The target is a four helix bundle protein from Sphingobacterium.

Target sequence: MEQEKTFERMKIIITQIGDCLGQEIDRDNPDEVLGKLQELASIQSTASYCLATAKQLHNSKIAQLLVSELYKGYTATDRKLIFLEVAKEEMFYLNLIDRYVANISHSIESLRSILSFKKHEIDQSRYQTT

Starting binder sequence: SDERDALIKKLIIAAFLAQSKISGSESSEVFDEILDGLVELSDAADKGGSNEELKKLIEKIEEIIKDASPDAYDIVKDVADEVMDYLDNN

Computed backbone of the complex, before any changes:
């Protein structure tokens, strides 16, 4: 029950992170680039915590299934396949947030590069005035 | 025995907790190795495997965790020692 409430809250947070990553911005507008960079930086620690939580929830589910008497009659191979199926939602969200954490870091780096390039273009245009 | 079975279950839980603390690209590969080892240990225990066989499987699992992360190993070490001590004396 407590683990189920944690999982439901985590799914909501992961969805919100995905929405943030999917929001389009005008990459030619430095104010929008800077605003997005600040937004992504502000959620980075939450996303990392969420990844750690998703990992713990998935591992706890697998441990519970492995210690359960329910699956003793199956072969080792069949038990592993059953565990994959029973814990597939936990695995899905673990994989999803793992990808989102990487995407947050990649997007931050990309936006910093865009901002740096825009600064360089502005500086070069100033030198071209007569 | 009931005590042996309880100790092995405790080890399983501790091993997955330890794996949850392993970060980075190796985390998924370490998970697969730990799961395979723990399933093998569980099967051996259920089929009345010898204490020597169980100890070898536990040592294998400990080595996987220790090689991946000393911090993760610290989580499982005391439980593994408890199980190994039980197997040595029973």
């Amino acid at each position: 029950m407590e683990q189920e409430k944690t999982f439901e809250r985590m799914k909501i947070i992961i969805t919100q992170i995905g929405d943030c990553l999917g929001q389009e911005i005008d990459r030619d507008n430095p104010d929008e680039v800077l605003g997005k960079l600040q937004e992504l930086a502000s959620i980075q620690s939450t996303a990392s915590y969420c990844l750690a939580t998703a990992k713990q929830l998935h591992n706890s589910k697998i441990a519970q299934l492995l210690v359960s008497e329910l699956y003793k009659g199956y072969t080792a191979t069949d038990r592993k396949l059953i565990f994959l199926e029973v814990a597939k939602e936990e695995m899905f969200y673990l994989n999803l947030i793992d990808r989102y954490v990487a995407n947050i870091s990649h997007s931050i780096e990309s936006l910093r590069s865009i901002l740096s390039f825009k600064k360089h273009e502005i500086d070069q245009s100033r030198y071209q005035t007569t | 025995s009931d005590e042996r079975d309880a100790l092995i279950k405790k080890l399983i839980i501790a091993a997955f907790l330890a794996q949850s603390k392993i970060s980075g690209s190796e985390s998924s590969e370490v998970f697969d190795e730990i799961l395979d080892g723990l399933v093998e240990l569980s099967d051996a225990a259920d089929k009345g495997g010898s204490n020597e066989e169980l100890k070898k499987l536990i040592e294998k699992i400990e080595e996987i965790i220790k090689d991946a992360s000393p911090d993760a190993y610290d989580i499982v070490k005391d439980v593994a020692d408890e199980v190994m001590d039980y197997l040595d004396n029973n």

All structures and binding effects here are model predictions, and experiments might show something different.

## Mutant 1: I13→L

I13, in the binder's first helix, has no steady contact with the target. The edit I13→L is flagged as probably binding more loosely than its parent, the starting design, which is kept. The mutant cannot be placed on the target with confidence, so no contacts explain the loss.

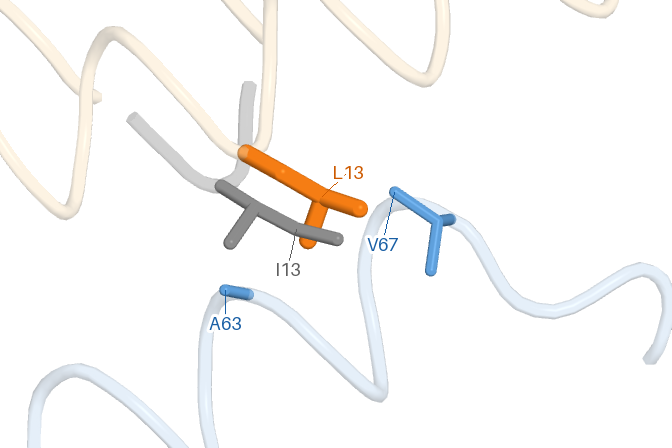
I13→L beside target A63 and V67, with the old side chain gray, the new one orange and target residues blue. Throughout, dashed lines are the polar contacts of just the one model drawn; some don't hold up in repeat predictions, and the text doesn't count them.

## Mutant 2: I13→Y

The same unengaged isoleucine is replaced by an aromatic residue. With I13→Y, predicted binding improves greatly, and the mutant becomes the parent. Y13 lies against target A63, Q64 and V67. Binder I12 and S20 gain contacts with target A63 and Q56, respectively, while binder K9 loses its salt bridge to target E69. The long, flat ring probably covers a largely nonpolar patch that the shorter aliphatic side chains cannot reach.

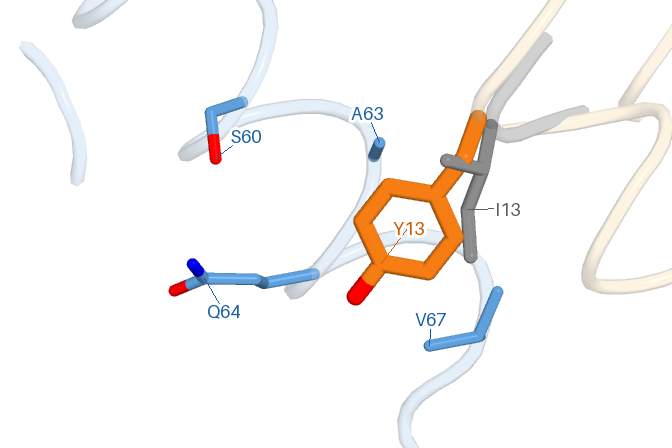
I13→Y with target S60, A63, Q64 and V67.

## Mutant 3: F16→M

Binder F16, a turn further along, touches target N59, I62 and A63 and makes a backbone hydrogen bond with N59. The F16→M mutant's affinity is estimated to be higher than the parent's, and the edit is carried forward. M16 retains all these contacts, while binder S20 now meets target N59 and binder L35 meets target L66. A flexible hydrophobic chain may let its neighbors settle closer than a rigid ring does.

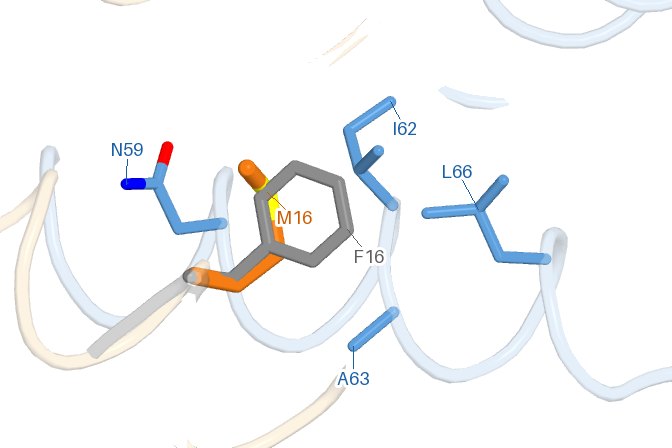
F16→M with target N59, I62, A63 and L66.

## Mutant 4: S42→D

S42, in the binder's second helix, hydrogen-bonds to target R79. Once S42→D is introduced, the binder is predicted to be neither tighter nor weaker, and the parent stands. D42 touches target L66 and forms salt bridges with target K72 and R79. However, binder D43 loses its own bridge to R79 and binder L35 leaves L66, so the gains may simply be offset.

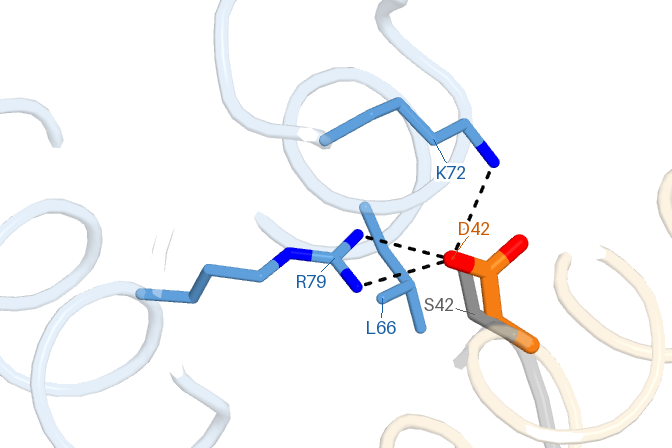
S42→D with target L66, K72 and R79.

## Mutant 5: L38→F

Binder L38, also in the second helix, rests against target L66. L38→F is probably neutral for binding and is not retained. The ring meets the same leucine, and nearby contacts are exchanged: target R79, for instance, pairs with binder D46 instead of D43. Either hydrophobic side chain appears sufficient.

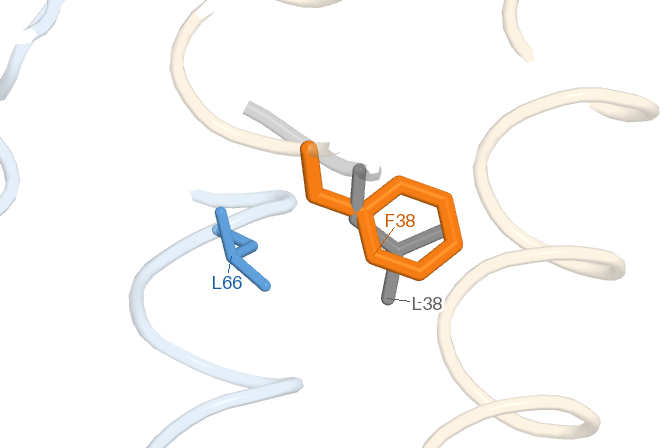
L38→F with target L66.

## Mutant 6: I22→V

The binder's loop residue I22 only grazes target K55. I22→V is predicted to be indistinguishable from the parent, which stays. Valine's contact is just as slight, so the missing carbon probably contributed little.

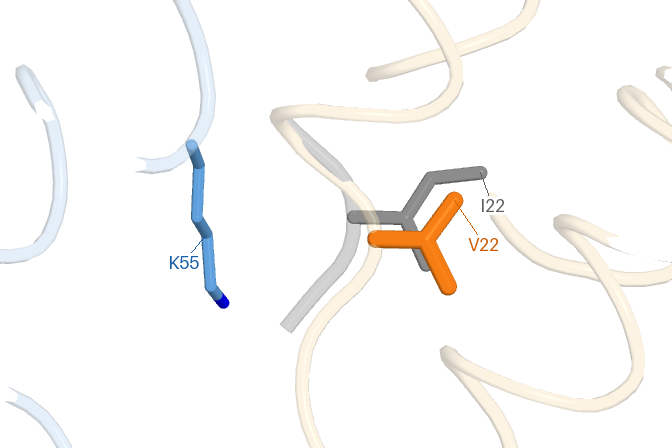
I22→V with target K55.

## Mutant 7: Q19→D + D43→E

Q19, in the binder's first helix, hydrogen-bonds to target N59, and D43, in its second, forms a salt bridge with target R79. With Q19→D + D43→E, computed binding improves, and both edits pass into the new parent.

D19 keeps the bond to N59 and adds a backbone hydrogen bond with target K55. E43 gives up R79, lying instead against target T75 and A76 and hydrogen-bonding to the A76 backbone. Binder K9 and D32 gain salt bridges to target E69 and K80, respectively, although a few other contacts lapse. Glutamate's extra reach may help, as may an acid near K55, but the two contributions cannot be separated.

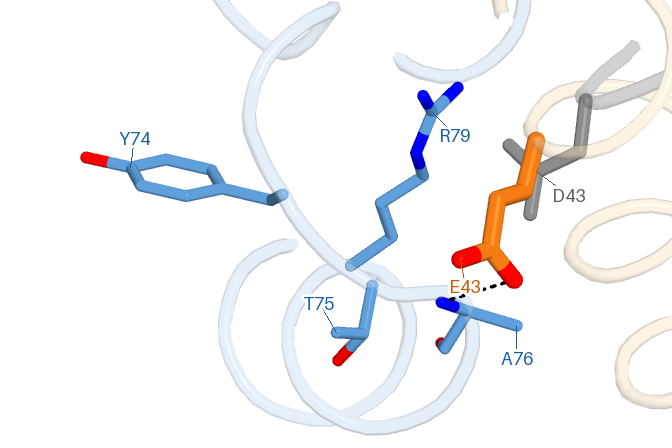
D43→E with target Y74, T75, A76 and R79.

## Mutant 8: D46→E

Binder D46, in the second helix, touches target K72 and pairs with target R79. The estimated affinity of D46→E is close to that of the parent, which is kept. E46 preserves both contacts and hydrogen-bonds to the backbone of target G73, while binder S42 loses its bond to the target L66 backbone. The charge seems to serve equally well at either length.

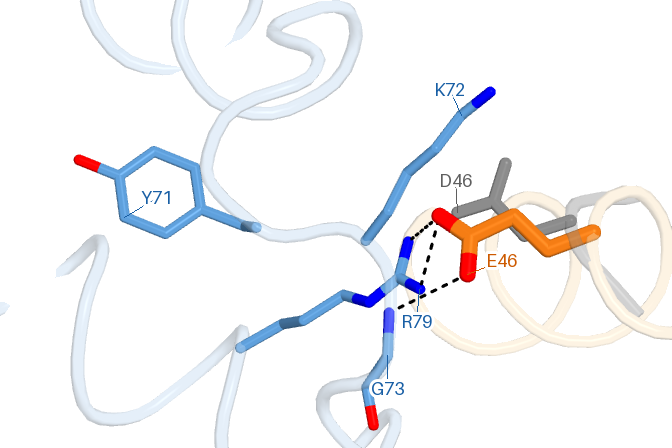
D46→E with target Y71, K72, G73 and R79.

## Mutant 9: S42→V

In the current parent, binder S42 hydrogen-bonds to the backbone of target L66. Introducing S42→V is expected neither to tighten nor to weaken binding, so serine stays. V42 leans on target R79, and binder D46 gains a bond to the target G73 backbone. The hydroxyl appears replaceable.

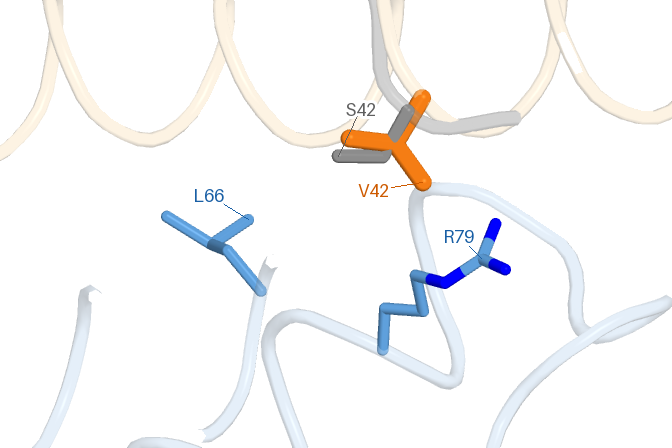
S42→V with target L66 and R79.

## Mutant 10: D19→E

Binder D19 hydrogen-bonds with target N59 and, through a backbone bond, with target K55. D19→E is probably a neutral change and is not adopted. E19 still bonds to N59 and forms a salt bridge with K55, but the backbone bonds between K55 and binder positions 19 and 22 disappear. One polar arrangement seems to substitute for another.

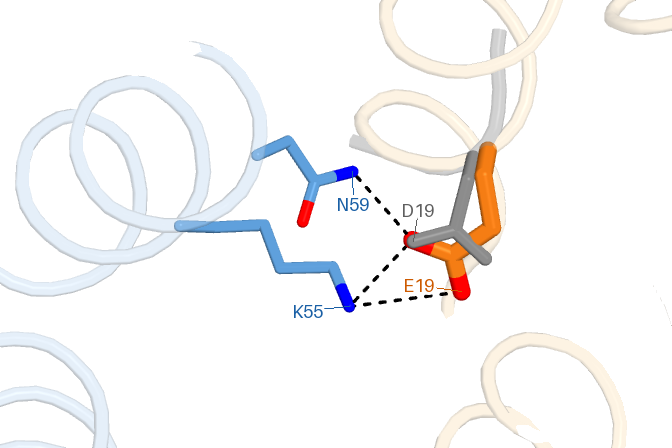
D19→E with target K55 and N59.

## Mutant 11: S20→N

S20, in the binder's first helix, nestles against target K55, Q56 and N59. Predictions do not distinguish S20→N from the parent, which remains. N20 touches Q56 and hydrogen-bonds to N59, and binder D19 gains a salt bridge to K55. Binder M16 loses its backbone bond with N59, suggesting another even trade.

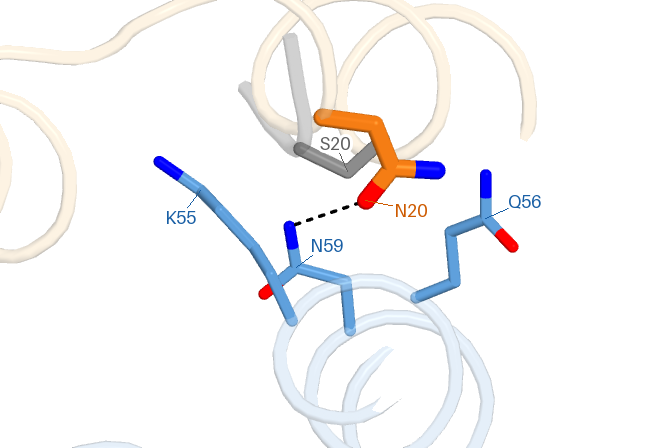
S20→N with target K55, Q56 and N59.

## Mutant 12: S20→D + D32→Y

Binder S20 contacts target K55, Q56 and N59, while D32, in the second helix, pairs with target K80. Under S20→D + D32→Y, modelled binding is essentially unaffected, and neither edit is kept. D20 behaves much like the asparagine, and Y32 exchanges the salt bridge for contact with target L84. Both sites may be tolerant, or the effects may cancel.

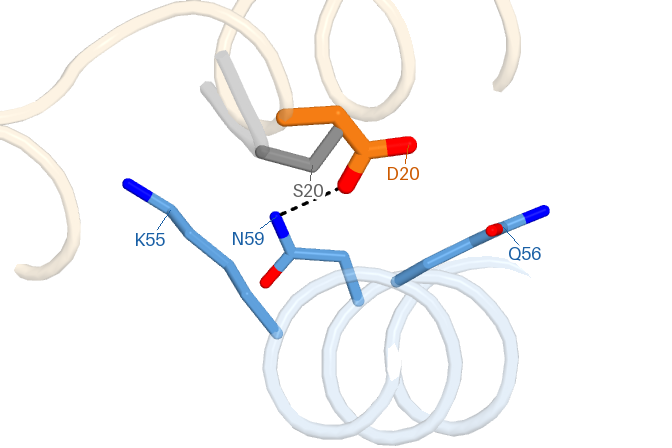
S20→D with target K55, Q56 and N59.

## Mutant 13: S42→A

This edit removes the hydroxyl of binder S42, the residue bonded to the target L66 backbone. The S42→A mutant's estimated affinity is near the parent's, and the parent is retained. Like valine, alanine touches target R79 while binder D46 bonds to the target G73 backbone, again suggesting that the serine is dispensable.

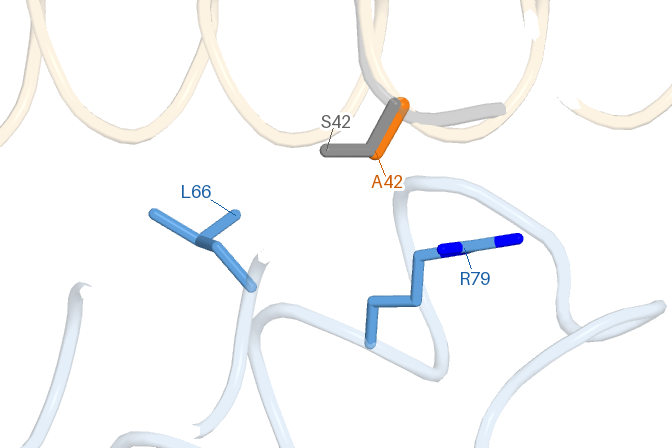
S42→A with target L66 and R79.

## Mutant 14: E40→T

E40, in the binder's second helix, makes only glancing contact with target A76. Once E40→T is introduced, predicted binding is no tighter or weaker, and the edit is dropped. T40 is equally peripheral, which probably explains why removing the charge matters little.

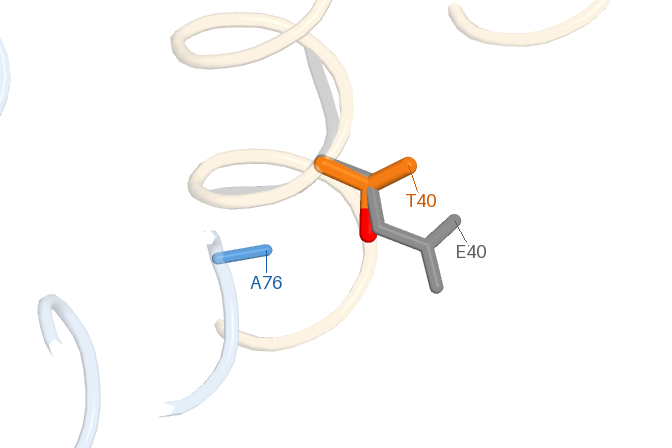
E40→T with target A76.

## Mutant 15: D19→W

Binder D19 holds target K55 and N59 through hydrogen bonds. D19→W probably makes a worse binder, so the parent stays. W19 presses against target N59 and L94 but makes neither bond, and binder S20 loses contact with K55 and N59. Despite new hydrophobic contacts elsewhere, the bulky ring seems to disrupt a polar cluster that accommodates either acid.

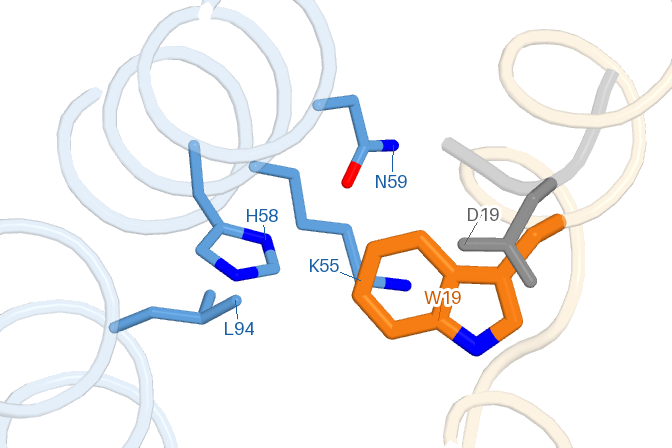
D19→W with target K55, H58, N59 and L94.

## Mutant 16: K9→V + M16→H

K9, in the binder's first helix, touches target V67 and pairs with target E69. Binder M16 meets target N59, I62 and A63. K9→V + M16→H is flagged as probably looser than the parent and is not carried forward. V9 keeps V67 but cannot form the salt bridge. H16 retains methionine's partners and adds target L66, while binder S20 and L35 lose contacts. The lost charge pair, a polar ring on nonpolar surface, or both could be responsible.

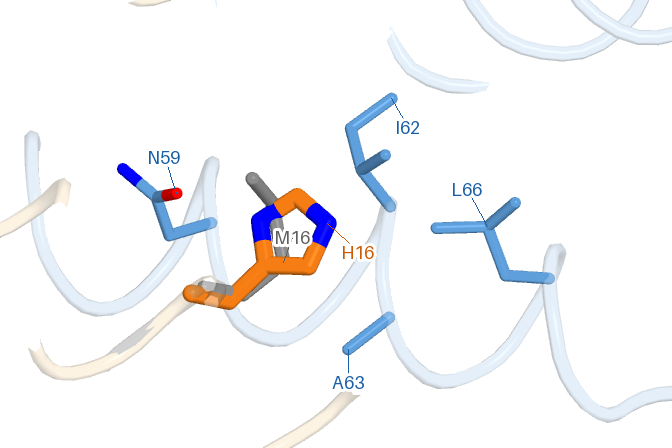
M16→H with target N59, I62, A63 and L66.

## What the target favors

The best design is mutant 7, which carries I13→Y + F16→M + Q19→D + D43→E and is predicted to bind far better than the starting design.

Final binder sequence: SDERDALIKKLIYAAMLADSKISGSESSEVFDEILDGLVELSEAADKGGSNEELKKLIEKIEEIIKDASPDAYDIVKDVADEVMDYLDNN

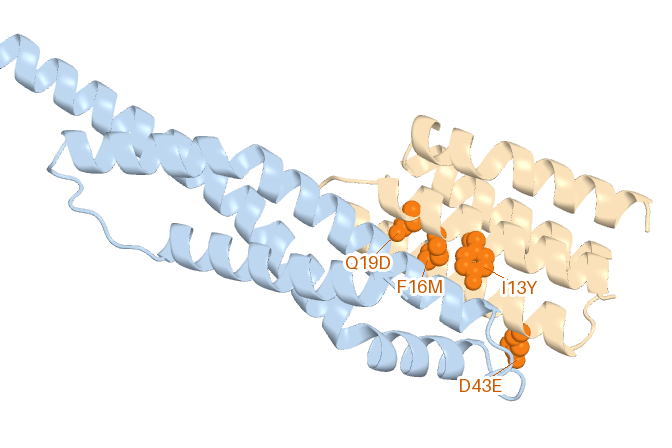
The final complex, with the target pale blue, the binder pale orange and side chains that differ from the start as orange spheres.

The predictions favor hydrophobic cover for target I62, A63, L66 and V67, supplied by binder I12, Y13, M16, L35, L38 and V39. Tyrosine at binder position 13 gives the largest predicted gain, methionine is preferred to phenylalanine at 16, and 38 accepts leucine or phenylalanine.

Around this core, the favored design is polar. Binder position 19 suits either acid beside target K55 and N59, and 20 suits a small polar residue. Binder K9 pairs with target E69, D32 and D36 with target K80, and an acid at 46 with target R79. Binder E43 meets target T75 and A76, though its benefit is seen only together with D19.

Binder positions 22, 40 and 42 tolerate the substitutions tried, and added salt bridges bring no predicted gain where they displace existing contacts. The predictions disfavor leucine at binder position 13, tryptophan at 19, and the combination of valine at 9 with histidine at 16.